# Reshaping an antibody Fv against a bacterial DUF488 protein

The surface covered by this Fv, on a bacterial DUF488 domain-containing protein, was a long loop and a neighbouring helix, both rich in basic side chains with hydrophobic ones among them. No binder here was made or assayed; structures and outcomes alike were computed.

Target: MPVKTFQIGSPRGSREGLRIGAVRFLPRGVRKQDYARRDLFDVWFPVLAPSRKLLRALKNKDFTAAVRKSFFARYKKEMLASTDAKQAIELLARLGKRTDISVGCYCADEHMCHRSVLHALIRRAARKRM

Starting Fv: VH: EVQLEESGGGLVTPGGSLRLSCAASGYTSGYVELSWVRQTPEKRLEWVAFIWLAIGTTSYPDTVKGRFTISRDDAKNTLYLQMSSLQSEDTAMYYCTRIFFAEFEYWGRGTTLTVSS VL: QAVVTQESALTTSPGETVTLTCRSSTGAITDDEYMNWVQEKPDHLFTGLIGATSNRNAGVPVRFSGSLIGGKAALTITGAQTEDEAIYFCALINTEYDVFGGGTKLTVL

This is the structural model for those sequences.
């Protein structure tokens, strides 16, 4: 059962399972008790989100391909440098073999946000030990 | 480069309706909101509406809830504020703003709404 | 709903350090709350200066800094210049709403 990805707020797909929101900041305009009911996510999991510092580097910038490439490289570096993030990635890689889970963030196109990088890290962890 | 250009302001009688527009250029991340903020003749700033672009959630203060609707046309990169049941207290300069998760990035130059008989 | 309070006016001189303050009626700023500083110059020119208490926007001169002092958000201008004469608004942003203070008119003489 491979780990899937989702956009926060999109209709739930088949076999998504538990929706893990890998975002630093909680969404605005929705009450916290309504997050699961409104298809945002089931679990808020910021340990796998970009840091506040990294996200703020996007402020006041056009989100061009060059900016995006730099952001994703720095995000990958943050995840690999953090023991907590590496342990969380390993956990999700192992859980994904046993049950349906999905990781997500805000952008509609997964290649426009860090969930594509996170998904690749989880898939690599699943292959490496199994 | 990000630019914000408002339009559609004018003179309206009480009870009338008007739609403001904001051309919002530039690429957006999933953390970007667009909002409307107004400055009254008394120089007070009041938030009027916001929309979180990635997921489409909106919010309004009680003073305009039910009368104003914020929306986005993704194909045209245009933000709208549909206003109805306008009162004299709605007279203000209306600004389109871009927010990167709870932090103001850019402000437009504004468009004036006058509600007067 | 929070009420945000600022000084109505302050006067300073070129080269002086001046601090504007901003206080929320709900008390200390929490993890879900973000205090912003916005400058209004003549002809309705609004510029975001500071977000999340201390994050200076790109292009904002380094003489502008944001901090927390005694439970209040503070905007400090170190070495004020005549072009800093403006109205400065603080804004509290949380997950539900935005609310602005009444603005501080800064005079530089």
């Amino acid at each position: 059962m491979p780990v899937k990805t989702f956009q926060i707020g999109s209709p739930r797909g088949s076999r998504e399972g538990l929706r893990i929101g890998a975002v630093r900041f909680l969404p605005r305009g929705v009450r916290k008790q309504d997050y699961a009911r409104r298809d945002l996510f089931d679990v808020w999991f910021p340990v796998l989100a970009p840091s506040r510092k990294l996200l703020r580097a996007l402020k006041n910038k056009d989100f061009t391909a060059a900016v995006r490439k730099s952001f994703f490289a720095r995000y990958k570096k943050e995840m690999l440098a953090s023991t907590d993030a590496k342990q969380a990635i390993e956990l999700l890689a192992r859980l994904g073999k046993r049950t349906d889970i999905s990781v997500g963030c805000y952008c509609a196109d997964e290649h426009m946000c860090h969930r594509s990088v996170l998904h690749a890290l989880i898939r690599r962890a699943a292959r490496k030990r199994m | 480069e990000v630019q914000l250009e408002e339009s559609g302001g004018g003179l309206v009688t009480p009870g009338g309706s008007l739609r403001l527009s904001c051309a919002a250029s530039g690429y957006t991340s999933g953390y970007v909101e667009l909002s409307w903020v107004r400055q009254t003749p008394e120089k007070r700033l009041e938030w009027v509406a916001f929309i979180w672009l990635a997921i489409g959630t909106t919010s309004y203060p009680d003073t305009v809830k039910g009368r104003f609707t914020i929306s986005r046309d993704d194909a045209k990169n245009t933000l709208y504020l549909q206003m109805s049941s306008l009162q004299s207290e709605d007279t203000a300069m209306y600004y389109c703003t871009r927010i990167f998760f709870a932090e103001f990035e850019y402000w437009g130059r504004g468009t004036t709404l006058t509600v007067s008989s | 709903q929070a009420v945000v309070t600022q000084e109505s006016a302050l006067t300073t001189s070129p080269g002086e350090t001046v601090t504007l303050t901003c206080r929320s009626s709900t008390g200390a700023i929490t993890d879900d709350e973000y205090m912003n500083w916005v400058q209004e110059k003549p002809d309705h020119l609004f510029t975001g200066l500071i977000g999340a208490t201390s994050n200076r926007n790109a292009g904002v001169p380094v003489r502008f800094s944001g901090s927390l002092i005694g439970g209040k958000a503070a905007l400090t201008i170190t070495g004020a210049q005549t072009e800093d004469e403006a109205i400065y608004f603080c804004a509290l942003i949380n997950t539900e709403y935005d609310v602005f203070g009444g603005g501080t008119k800064l005079t530089v003489l």

H: and L: mark the binder's heavy and light chains, each numbered sequentially. Target residues have no prefix.

## H:Y31->S + H:F50->Y

H:Y31 in CDR-H1 lay against L55 and Y106, and H:F50 in CDR-H2 against R28 and G29. This pair tended to worsen predicted binding. The tyrosine hydrogen-bonded to the R28 and G29 backbone, but serine made no lasting contact, so the missing ring may have outweighed that gain.

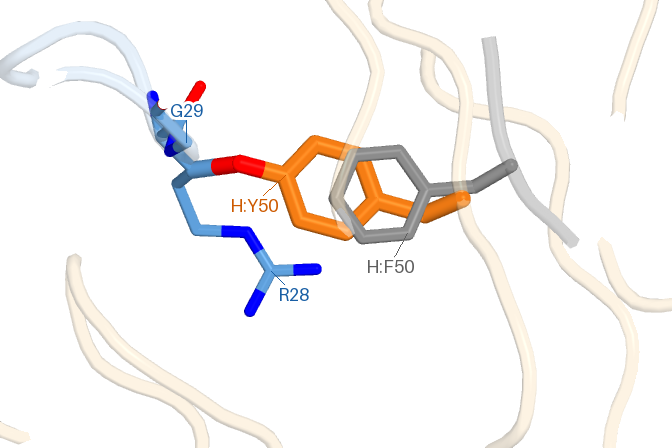
H:F50->Y beside R28 and G29, with the old side chain gray, the new one orange and target residues blue. The close-ups each come from a single predicted structure, whose polar contacts are dashed; a bond that most other predictions lack is treated as absent in the text.

## H:F50->W + L:Y34->R

H:F50 covered R28 and G29, while L:Y34 in CDR-L1 grazed F25 and R52. Computationally, the variant bound comparably to the starting design. Tryptophan preserved the ring's contacts. Arginine reached F25 but sat near R52, perhaps trading packing against repulsion.

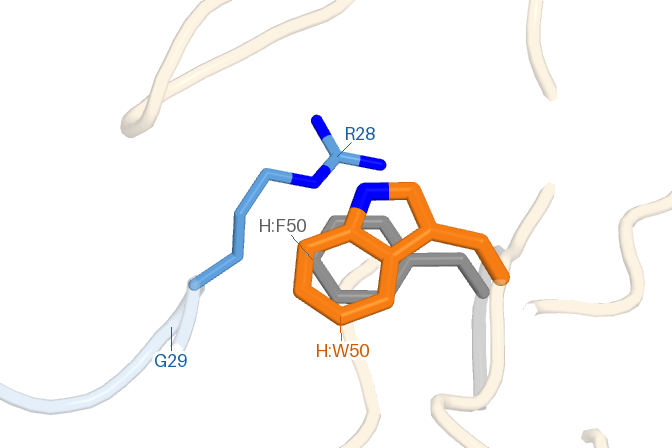
H:F50->W with R28 and G29.

## L:N57->W + L:I93->Q

L:N57 in CDR-L2 hydrogen-bonded to K59, and L:I93 in CDR-L3 leaned on R28. Following these changes, modelled binding was essentially unaltered. Tryptophan only brushed R56 and glutamine only brushed R28, suggesting that neither original contact was essential.

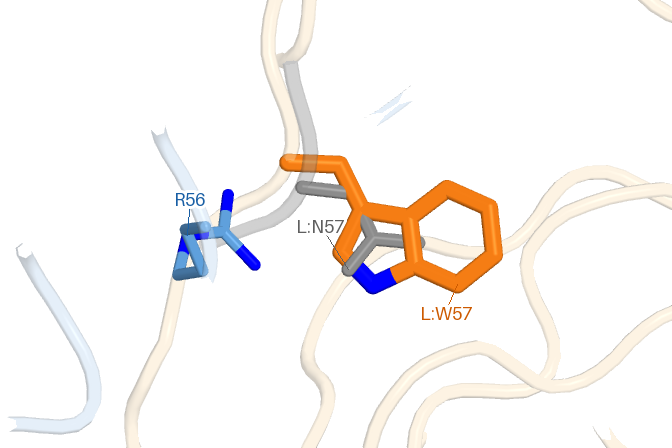
L:N57->W near R56, with the old binder overlaid on the new pose.

## L:A52->E + L:I93->D

L:A52 in CDR-L2 skimmed R56, and L:I93 rested on R28. Predicted affinity held steady. Glutamate formed salt bridges with R52 and R56, and aspartate with R28. However, the pose shifted and CDR-H1 lost its packing against F63 and T64, possibly cancelling the benefit.

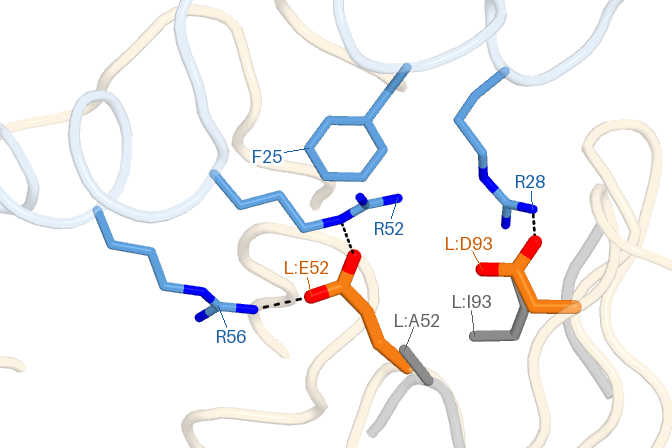
L:A52->E + L:I93->D with F25, R28, R52 and R56, the old binder overlaid on the new pose.

## H:F50->P + L:D98->R

Both positions met R28, H:F50 by packing and L:D98 in CDR-L3 through a salt bridge. The combination tended to weaken binding in the model. Proline lost touch with the target, and arginine put positive charge beside R28; either could have been responsible.

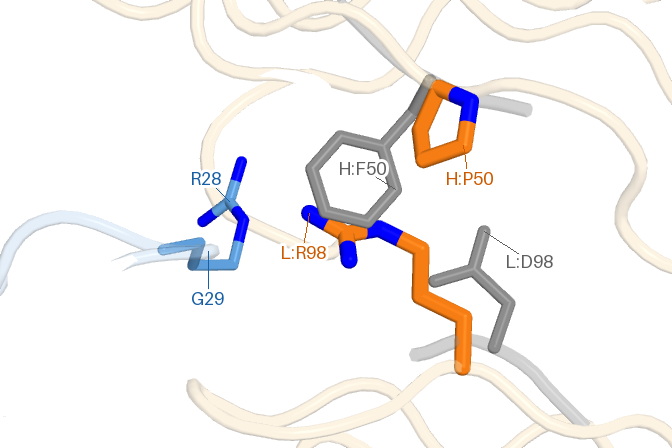
H:F50->P + L:D98->R around R28 and G29.

## H:R98->L + H:Y106->K

At the ends of CDR-H3, H:R98 grazed K61, while H:Y106 lay against N60 and hydrogen-bonded to its backbone. The computed binding was comparable to that of the best design so far. Neither replacement held a target contact, so these positions probably contributed little here.

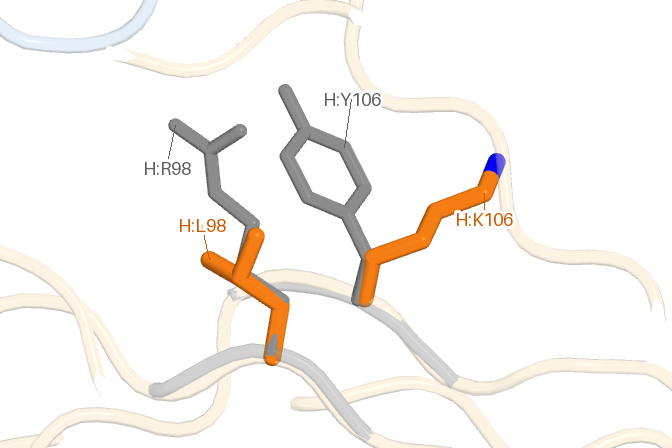
H:R98->L + H:Y106->K, with the old binder overlaid on the new pose and no target residue near enough to draw.

## H:F101->D + L:D98->E

H:F101 in CDR-H3 rested on F25, and L:D98 paired with R28. Afterwards, predicted binding was reduced. Glutamate kept the salt bridge and aspartate still touched F25. A carboxylate is a poor partner for a phenyl ring, making it the likelier culprit.

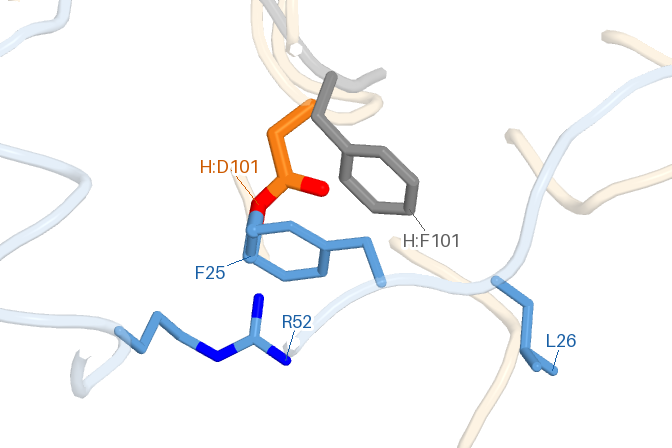
H:F101->D with F25, L26 and R52.

## H:Y31->M + H:Y106->V

H:Y31 spanned L55 and the target's Y106, while H:Y106 engaged N60. For this variant, expected affinity stayed level. Valine made no lasting contact, but methionine still reached the target's Y106, apparently an adequate stand-in for the ring.

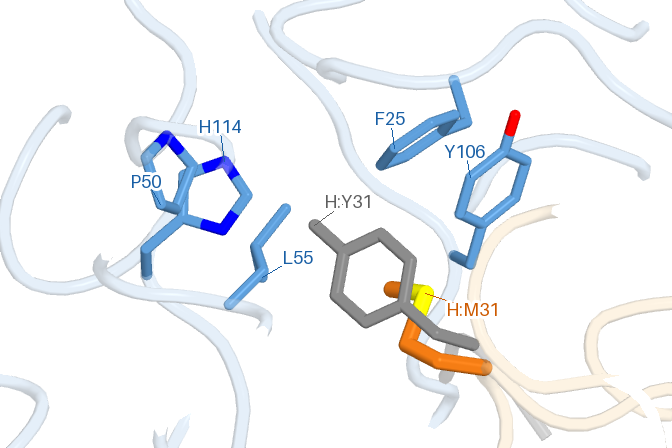
H:Y31->M among F25, P50, L55, Y106 and H114 of the target.

## H:Y27->R + H:F100->Y

H:Y27 in CDR-H1 touched F63 and T64, its backbone bonding to D62. H:F100 in CDR-H3 lay along L55, L58 and K59. These changes tended to leave predicted binding alone. Both kept their contacts, arginine adding a D62 salt bridge and tyrosine a hydrogen bond to the L55 backbone. The contacts did not explain why nothing was gained.

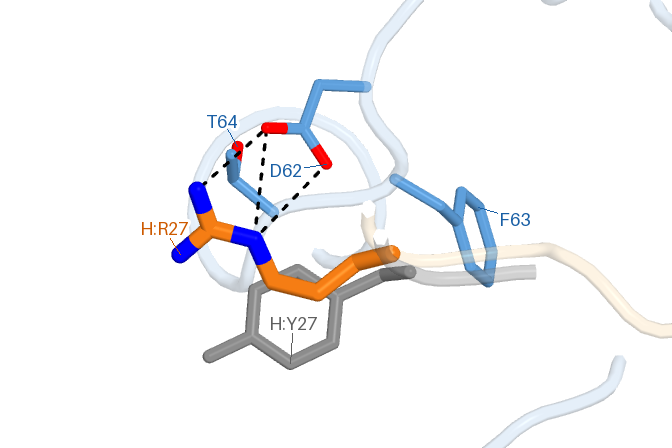
H:Y27->R with D62, F63 and T64.

## H:E33->D + L:D98->Y

H:E33 in CDR-H1 and L:D98 each formed a salt bridge with R28. Computationally, this binder compared favorably with the start, and it became the best design so far. The shorter aspartate kept its bridge, tyrosine only brushed R28, and H:W52 gained contact with P27. One well-placed carboxylate may have sufficed, with less acid to desolvate, though neither change was tried alone.

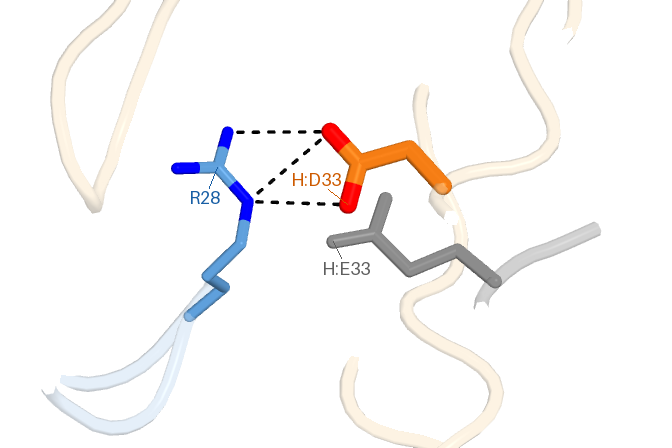
H:E33->D beside R28.

## H:F100->Q + L:T95->Q

On that new background, H:F100 lay along L55, L58 and K59, and L:T95 in CDR-L3 shared a backbone hydrogen bond with G29. Modelled binding was about unchanged. H:Q100 retained only K59, while L:Q95 kept the backbone bond and reached K32. Neighbouring H:F101 picked up R56 and K59, perhaps compensating.

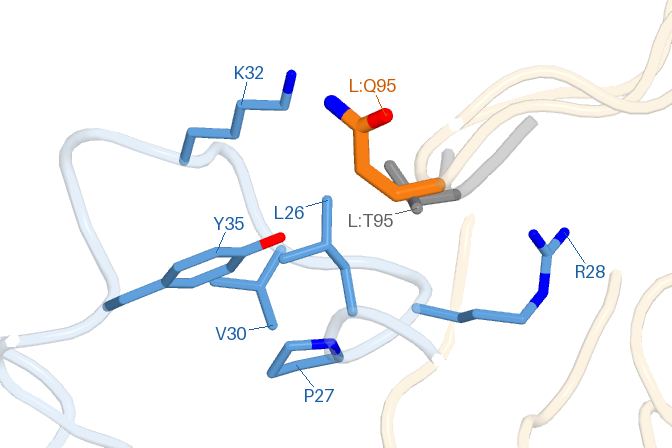
L:T95->Q with L26, P27, R28, V30, K32 and Y35.

## H:F101->Y + H:E105->D

In CDR-H3, H:F101 touched F25 and L55, and H:E105 leaned on K59. Predicted affinity improved, and both changes were carried forward. Tyrosine nestled against F25, L26 and R28, hydrogen-bonding to the L26 backbone while its own backbone bonded to R52. Aspartate formed a salt bridge with K59. Both plausibly helped by adding polar anchors on the loop and helix.

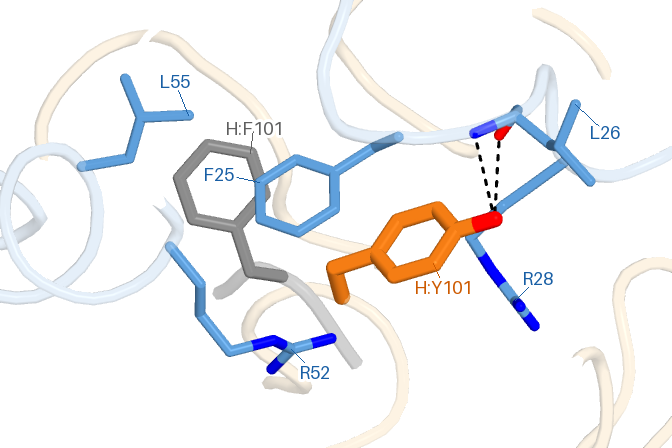
H:F101->Y with F25, L26, R28, R52 and L55.

## H:D33->S + H:F100->L

H:D33 held its salt bridge to R28, and H:F100 now contacted F25, L55, R56 and K59. The pair tended to worsen computed binding. Serine offered R28 only a hydrogen bond, leucine kept only K59, and H:Y101 let go of L26. Since glutamine had been tolerated at H:100, the lost charge was the stronger suspect.

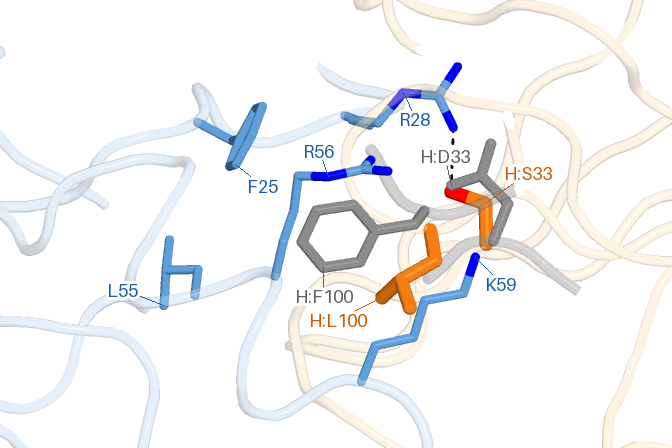
H:D33->S + H:F100->L with F25, R28, L55, R56 and K59.

## H:T57->Y + H:R98->D

H:T57 in CDR-H2 hydrogen-bonded to the R28 backbone and touched G29 and V30. H:R98 bonded to N60, close to the like-charged K59. In the model, this binder compared very unfavorably with the best design so far. Tyrosine reached V30 and R38 but lost the backbone bond, and aspartate hardly met K59. H:Y31 and H:A54 also left the target's Y106, suggesting that the bulkier residue disturbed the fit, although the aspartate could have contributed.

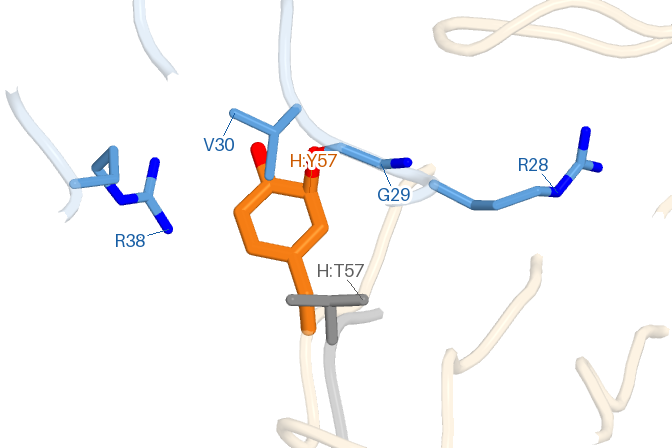
H:T57->Y with R28, G29, V30 and R38.

## H:Y31->I + H:F50->D

H:Y31 sat against F25, L55 and Y106, and H:F50 against R28 and G29. Following these changes, predicted binding was sharply reduced. Isoleucine made no lasting contact, and aspartate scarcely reached R28 despite its complementary charge. Losing both packing surfaces probably explained the drop.

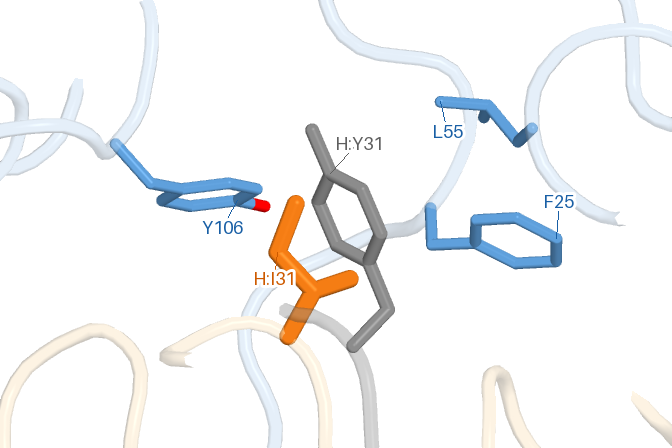
H:Y31->I with F25, L55 and Y106.

## L:D32->Q + L:E96->S

L:D32 in CDR-L1 formed a salt bridge with K32, and L:E96 in CDR-L3 touched R31. Expected affinity held steady. Glutamine settled against L26 and serine lost contact, suggesting that these acids were dispensable.

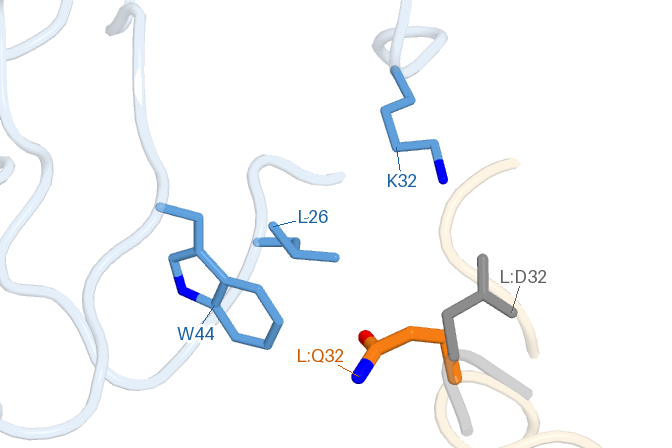
L:D32->Q with L26, K32 and W44.

## H:Y106->D + L:Y98->R

H:Y106 hydrogen-bonded to N60, and L:Y98 brushed R28. Together the changes tended to weaken predicted binding. Aspartate made no lasting contact, while arginine again crowded R28 with like charge. Other replacements of H:Y106 had been tolerated, so repulsion seemed the likelier cause.

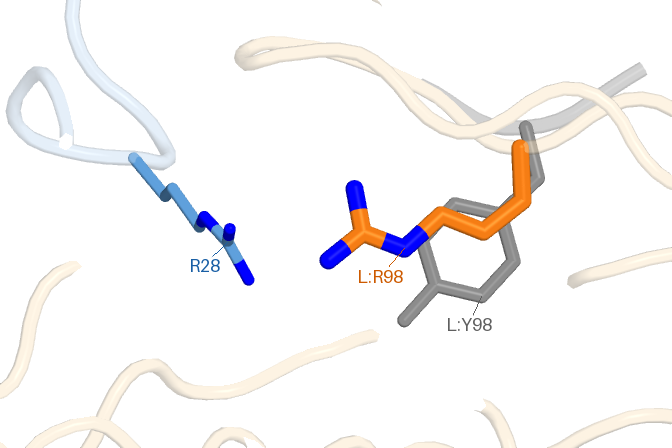
L:Y98->R beside R28.

## The resulting design

The best design overall carried H:E33->D + H:F101->Y + H:E105->D + L:D98->Y. It was predicted to bind far better than the start, with a confidently modelled interface.

Final Fv: VH: EVQLEESGGGLVTPGGSLRLSCAASGYTSGYVDLSWVRQTPEKRLEWVAFIWLAIGTTSYPDTVKGRFTISRDDAKNTLYLQMSSLQSEDTAMYYCTRIFYAEFDYWGRGTTLTVSS VL: QAVVTQESALTTSPGETVTLTCRSSTGAITDDEYMNWVQEKPDHLFTGLIGATSNRNAGVPVRFSGSLIGGKAALTITGAQTEDEAIYFCALINTEYYVFGGGTKLTVL

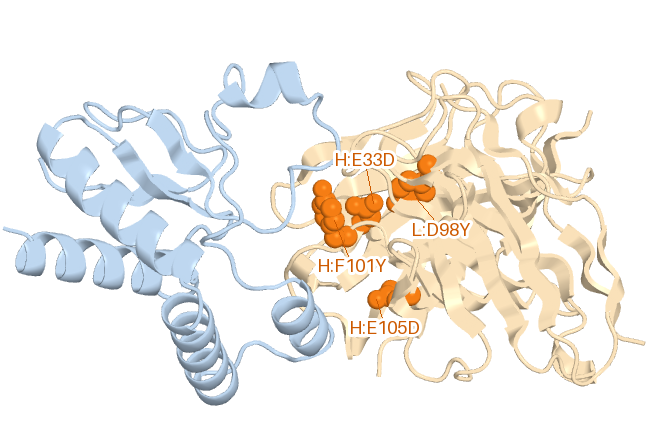
The final complex, with the target pale blue, the binder pale orange and the changed side chains as orange spheres.

## What this target wanted

The predictions favored a close fit around R28: aspartate at H:33, phenylalanine or tryptophan at H:50, H:W52 alongside, and threonine at H:57 bonding to the loop backbone. L:98 did well as a neutral tyrosine. Near F25, L55 and Y106, they favored tyrosine at H:101 and a side chain with reach at H:31, tyrosine or methionine. Along the helix, acids at H:103 and H:105 met R52, R56 and K59, while H:100 tolerated tyrosine or glutamine.

They disfavored variants with arginine at L:98, short or branched residues at H:31, proline or aspartate at H:50, serine at H:33, tyrosine at H:57 or aspartate at H:101. Because changes came in pairs, each attribution remained an inference. Extra salt bridges did not reliably improve predicted binding, even on this basic surface; charge seemed to help when the surrounding packing was preserved.